The target is an AP2 domain-containing protein from Bacillaceae.

Target sequence: MTSNLYQAKAGDGFKMTGMNRRNSFFSTPKEAVSEALALKEKMDKRYENGIEWDYNGKMTGSTNKMKILRGYLNGDRESVAFYLQIVTVKNQKEKVSVVSPKKPKTVSSKDKEVLNKVIKLLK

Starting nanobody, numbered sequentially along the chain: EVQLVESGGGLVQPGGSLRLSCAASGFTSSIYGTGWFRQAPGQEREFVALILTFARVTDYSDSAKGRFTISRDNAKNTVYLQMNSLKPEDTGVYFCAAMLRLRPASITSGYNYWGQGTQVTVSS

Modelled complex:
Amino acid sequence: MTSNLYQAKAGDGFKMTGMNRRNSFFSTPKEAVSEALALKEKMDKRYENGIEWDYNGKMTGSTNKMKILRGYLNGDRESVAFYLQIVTVKNQKEKVSVVSPKKPKTVSSKDKEVLNKVIKLLK
Amino acid sequence: EVQLVESGGGLVQPGGSLRLSCAASGFTSSIYGTGWFRQAPGQEREFVALILTFARVTDYSDSAKGRFTISRDNAKNTVYLQMNSLKPEDTGVYFCAAMLRLRPASITSGYNYWGQGTQVTVSS
Repeated sequence: MTSNLYQAKAGDGFKMTGMNRRNSFFSTPKEAVSEALALKEKMDKRYENGIEWDYNGKMTGSTNKMKILRGYLNGDRESVAFYLQIVTVKNQKEKVSVVSPKKPKTVSSKDKEVLNKVIKLLK
Repeated sequence: EVQLVESGGGLVQPGGSLRLSCAASGFTSSIYGTGWFRQAPGQEREFVALILTFARVTDYSDSAKGRFTISRDNAKNTVYLQMNSLKPEDTGVYFCAAMLRLRPASITSGYNYWGQGTQVTVSS
């Protein structure tokens, strides 16, 4: 049975590019969400905790590139969104680093809800 | 509603330095970020740098990284671009621009107000 691998990305809205550890893959969705939450902590620090994360929003995108959480600087929903994304990689076998995720220092109850939703949607 | 005035351009030899200023006036409390763009004759405006108003976040083009530094003085509503190690290819008209909502830094249509520009010439 071919197992999927996962990557985690965080996007800051004004560059339109994601951040992640290059060539780092995780064996489970739970690990990928842990990495995404650690990236979220890094973004929150960079933006001086000015990002309002929308925990009531729907997850969007394909199951291969799913945006699991959006945030808005100063809550301005007319601005481009910040996002966390889980990438599912099928049939990847060679030249990959399957690694342990970085862990966020704190995990709120709302962050745990995001984790649980992602696990249901991906498997 | 917002006016932007650039100053500090001039003629400089390669390897030299200039400091550009962008003074904002009017309803400046609505500005999310201030960017610098440059334009050589016959070319499109090119992103140089951005600084956000509400966080200590900056962004630079690849050509600016390591040589240019963007900063702001909120008390004076002024944004600065310190340009070091200048090269002839840095020659052009430099514009500051203000965004009223967070938009991608390098896309000109995301900026609501523009200055008139200041000339920077780097020649041997």

All structures and binding effects described here are computed, and only experiments could confirm them.

In the nanobody's CDR3 loop, Pro104 rests against target Met16 and Val80. What does the replacement p.Pro104Ile do?

Predicted affinity falls below that of the reference, the best design so far, which here is the starting nanobody. The variant has no reliable placement on the target, but proline's rigid ring may help shape the loop.

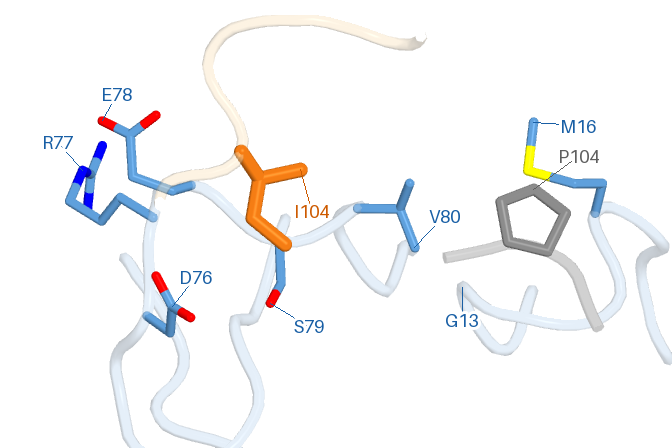
The replacement p.Pro104Ile is overlaid on the earlier pose, with the old side chain gray, the new one orange and target residues, including Met16 and Val80, blue. In every panel, a dashed line is a polar contact in that particular model; the text goes by what most predictions agree on, which may be fewer bonds.

Binder Ala55, in CDR2, touches target Tyr47. How does p.Ala55Glu fare?

It gives a predicted loss and is dropped. The new contacts are uncertain, though a larger, negative side chain may be unwelcome near target Glu48.

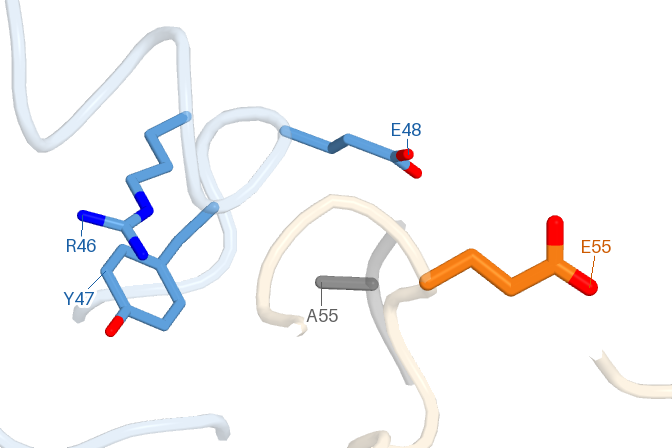
Overlaid on the earlier pose, p.Ala55Glu appears with target Arg46, Tyr47 and Glu48.

Back at binder Pro104, against target Met16 and Val80, what follows from p.Pro104Val?

This variant is expected to be a weaker binder, so proline stays. No dependable pose emerges. Since valine and isoleucine are both nonpolar, hydrophobicity alone seems insufficient here.

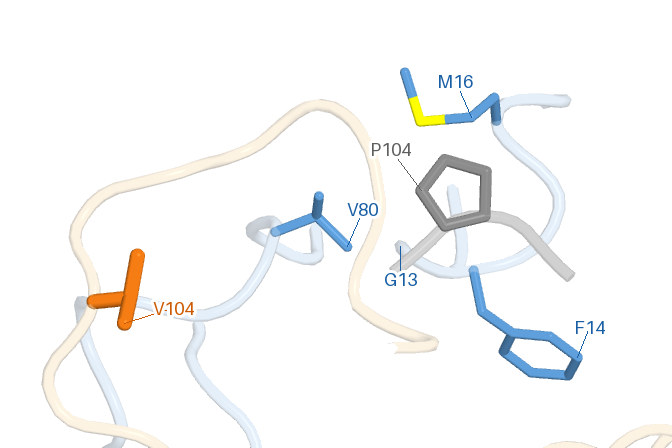
Target Met16 and Val80 accompany p.Pro104Val, set on the earlier pose.

Val57 in CDR2 meets target Phe14, Arg46 and Tyr47. What happens with p.Val57Leu?

Predicted affinity is about unchanged, and the reference stands. The nanobody sits differently, with Leu57 touching only Tyr47, so the shift may accommodate the longer side chain.

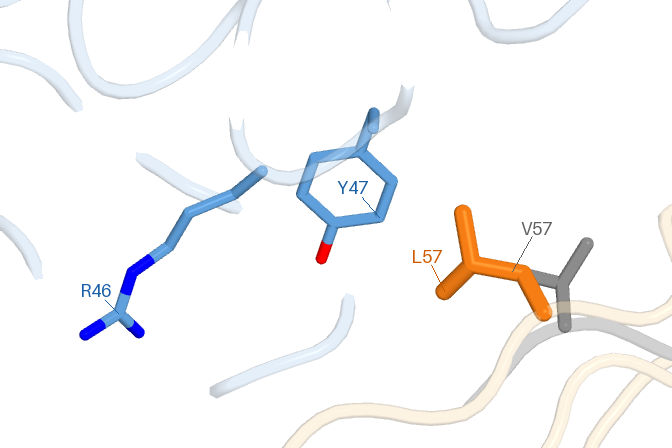
Target Arg46 and Tyr47 appear with p.Val57Leu, the old binder overlaid on the new pose.

Arg56 in CDR2 forms a salt bridge with target Glu48 and hydrogen-bonds to it through its own backbone. What is the effect of p.Arg56Gln?

The replacement is predicted to destabilize the complex and is discarded. Neutral glutamine cannot form the salt bridge, but without a trustworthy pose the cause remains open.

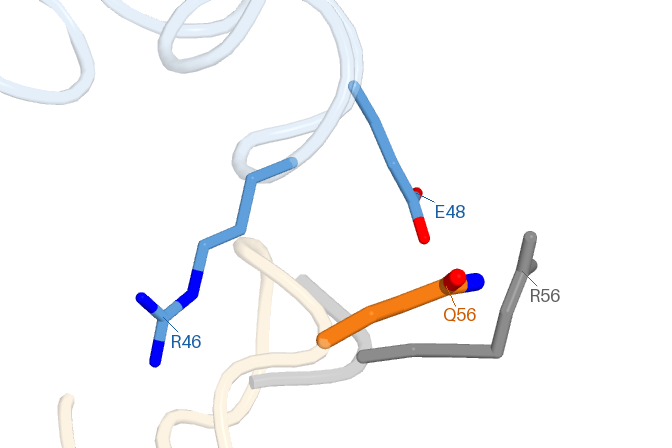
On the earlier pose, p.Arg56Gln is shown with target Arg46 and Glu48.

Arg103 in CDR3 hydrogen-bonds to the backbone of target Glu78. How does p.Arg103His compare?

The result is a predicted loss, so arginine remains. Histidine's contacts are unresolved; it may be too short to reach that backbone.

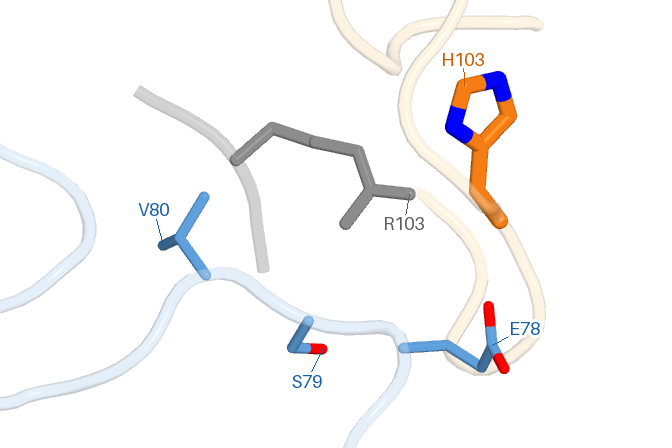
Target Glu78, Ser79 and Val80 accompany p.Arg103His on the earlier pose.

What about p.Arg103Asp, at the same binder position bonded to target Glu78's backbone?

Predicted affinity falls again, leaving the reference in place. The binding geometry is unclear, but aspartate's side chain cannot donate a hydrogen bond and may repel Glu78.

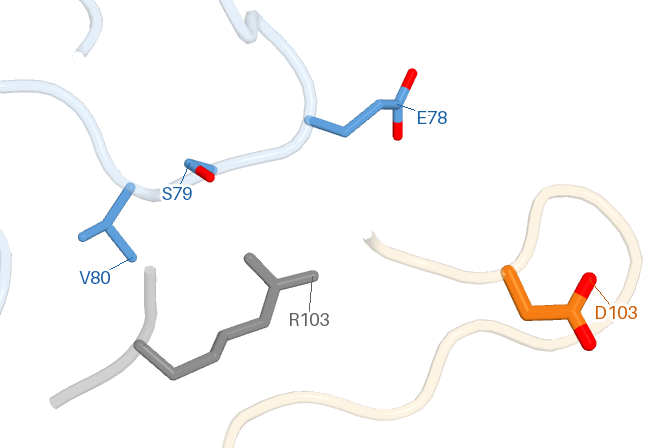
The earlier pose frames p.Arg103Asp with target Glu78, Ser79 and Val80.

Phe54 in CDR2 only grazes target Glu48 and Asn74. What does p.Phe54Leu bring?

A weaker binder is expected, and phenylalanine is retained. The variant cannot be placed with confidence, and the faint original contacts do not explain the loss.

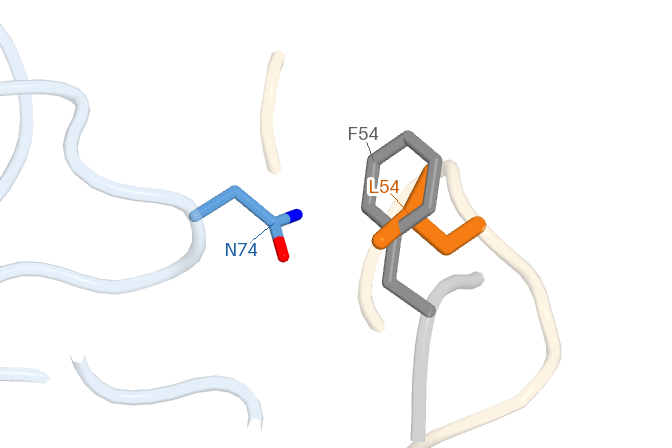
This close-up shows p.Phe54Leu with target Asn74.

Asp59 in CDR2 lies against target Phe14 and Lys15, forming a salt bridge with the lysine. How does p.Asp59Ser turn out?

This trial yields a predicted gain, and the variant becomes the reference. Ser59 keeps the Phe14 contact without the salt bridge. Binder Leu52 now meets target Phe14, binder Thr58's backbone bonds to target Lys15, and binder Arg101 touches target Ser79, while binder Val57 leaves target Phe14 and Arg46. The smaller, neutral serine probably lets the loop settle differently.

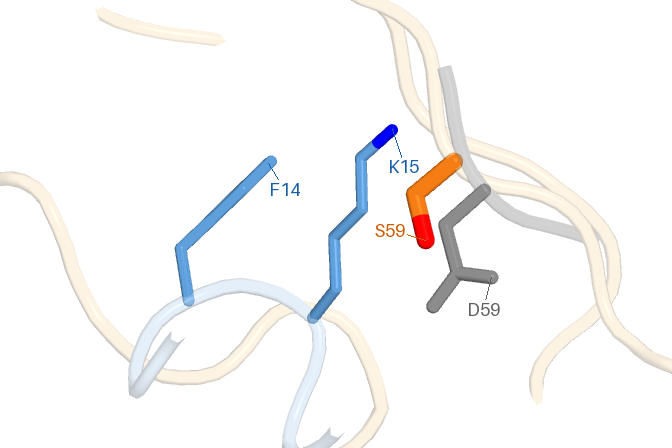
Target Phe14 and Lys15 are drawn beside p.Asp59Ser.

Ala105 in CDR3 nestles against target Phe14, and their backbones share a hydrogen bond. What comes of p.Ala105Arg?

Predicted affinity falls sharply, so alanine stays. No reliable arrangement is found; arginine's bulk may keep the backbones apart.

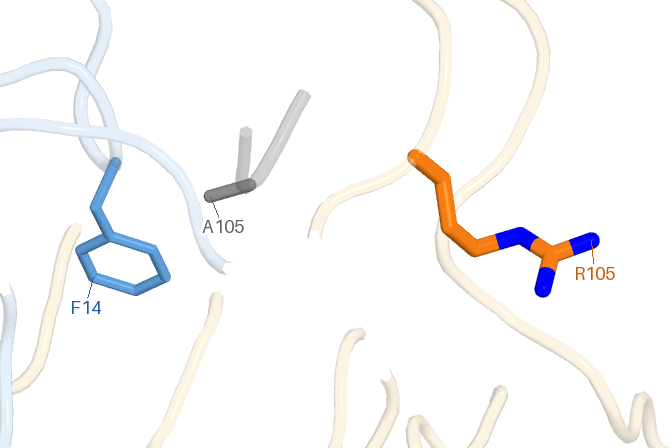
Set on the earlier pose, p.Ala105Arg appears with target Phe14.

Leu50 in CDR2 also contacts target Phe14. What does p.Leu50Ile change?

It is predicted to stabilize the complex greatly, and joins Ser59 in the new reference. Ile50 touches the same Phe14, so the contacts do not explain the size of the effect. Branching closer to the backbone might fit the aromatic ring more snugly.

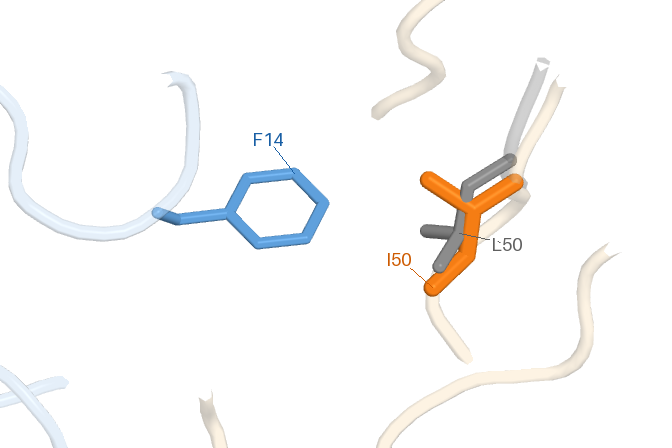
Here p.Leu50Ile is shown with target Phe14.

Binder Arg103 still bonds to the backbone of target Glu78. How does p.Arg103Glu perform?

A large predicted loss rules it out. Its pose is uncertain, and charge repulsion may contribute. Together, the histidine, aspartate and glutamate trials suggest that this position favors a long, positive hydrogen-bond donor.

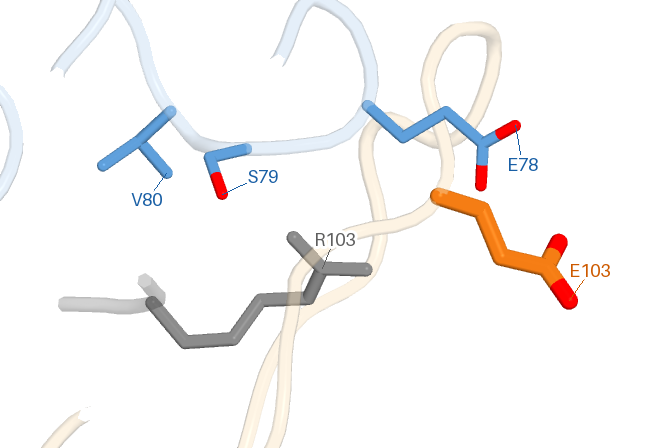
Target Glu78, Ser79 and Val80 appear with p.Arg103Glu on the earlier pose.

Tyr32 in CDR1 leans on target Leu73 and Asp76 and hydrogen-bonds to the latter. Where does p.Tyr32Lys lead?

Predicted binding holds roughly steady, and the reference keeps tyrosine. Lys32 makes no lasting target contact, and binder Arg56 loses its backbone bond to target Glu48. These interactions may contribute little overall.

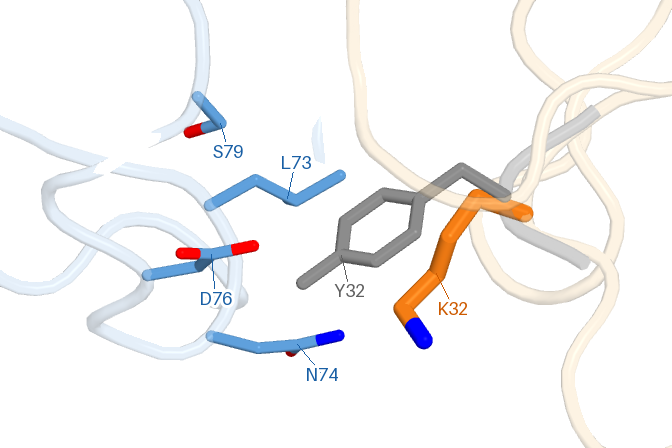
This view shows p.Tyr32Lys with target Leu73, Asn74, Asp76 and Ser79.

Arg101 in CDR3 forms salt bridges with target Asp76 and Glu78 and lies against Glu78. What results from p.Arg101Ser?

The variant is expected to be a much weaker binder and is set aside. Its contacts cannot be assigned, but short, neutral serine presumably leaves this acidic patch without its charged partner.

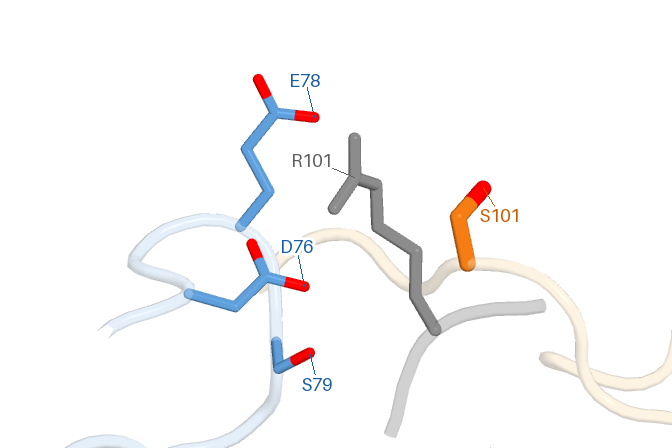
On the earlier pose, p.Arg101Ser is drawn with target Asp76, Glu78 and Ser79.

Ile107 in CDR3 sits against target Met16. How does p.Ile107Leu affect the complex?

Predicted affinity hardly moves, so isoleucine is kept. Leu107 also touches Met16, suggesting that the flexible methionine accepts either nonpolar shape.

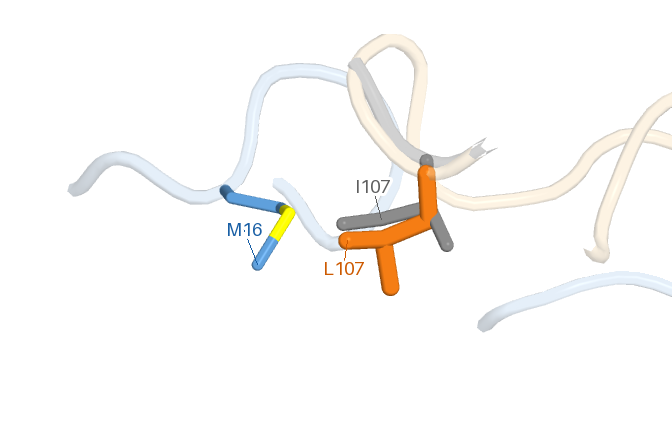
Target Met16 is shown beside p.Ile107Leu.

In the current reference, binder Arg56 holds target Glu48 only through its own backbone. What does p.Arg56Tyr do?

There is no clear predicted gain or loss, and arginine stays. Tyr56 preserves the backbone hydrogen bond, so positive charge seems dispensable here. Glutamine was tried in a reference that still had the salt bridge, which may account for the difference.

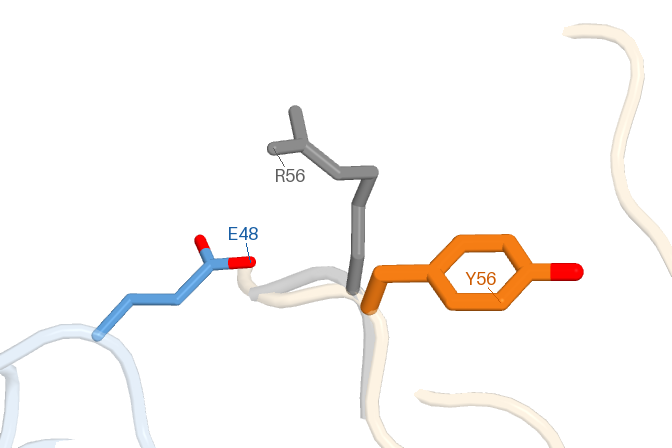
This close-up pairs p.Arg56Tyr with target Glu48.

The best design overall carries p.Leu50Ile and p.Asp59Ser. It has a confidently modelled interface and is expected to be a far stronger binder than the starting nanobody.

Final sequence: EVQLVESGGGLVQPGGSLRLSCAASGFTSSIYGTGWFRQAPGQEREFVAIILTFARVTSYSDSAKGRFTISRDNAKNTVYLQMNSLKPEDTGVYFCAAMLRLRPASITSGYNYWGQGTQVTVSS

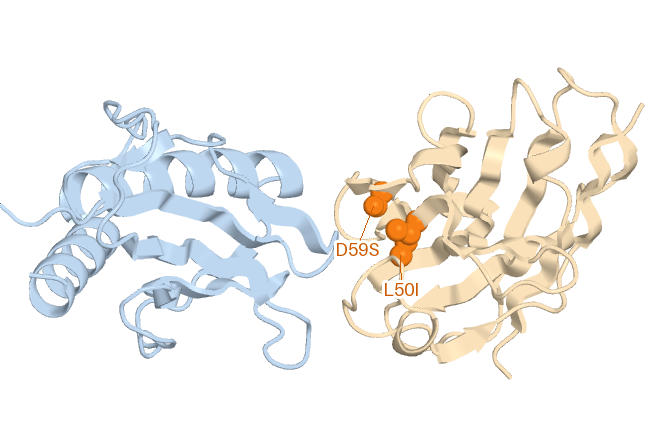
The whole final complex shows the target in pale blue and the binder in pale orange, with Ile50 and Ser59 as orange spheres.

The predictions favor a binder that surrounds target Phe14 with nonpolar and small side chains: isoleucine at 50, serine rather than aspartate at 59, and alanine at 105. Binder Leu52 and Leu102 share this contact, with Leu102 also reaching target Leu73, Val80 and Phe82, though neither binder leucine was varied. Facing the target's acidic loop around Asp76 and Glu78, the predictions favor arginines at binder positions 101 and 103, followed by proline at 104 against target Met16 and Val80.

Binder positions 32, 56, 57 and 107 each tolerate a replacement without predicted benefit. The predictions argue against serine at 101, histidine or acidic residues at 103, valine or isoleucine at 104 and bulky arginine at 105, and, in the starting design, against leucine at 54, glutamate at 55 and glutamine at 56.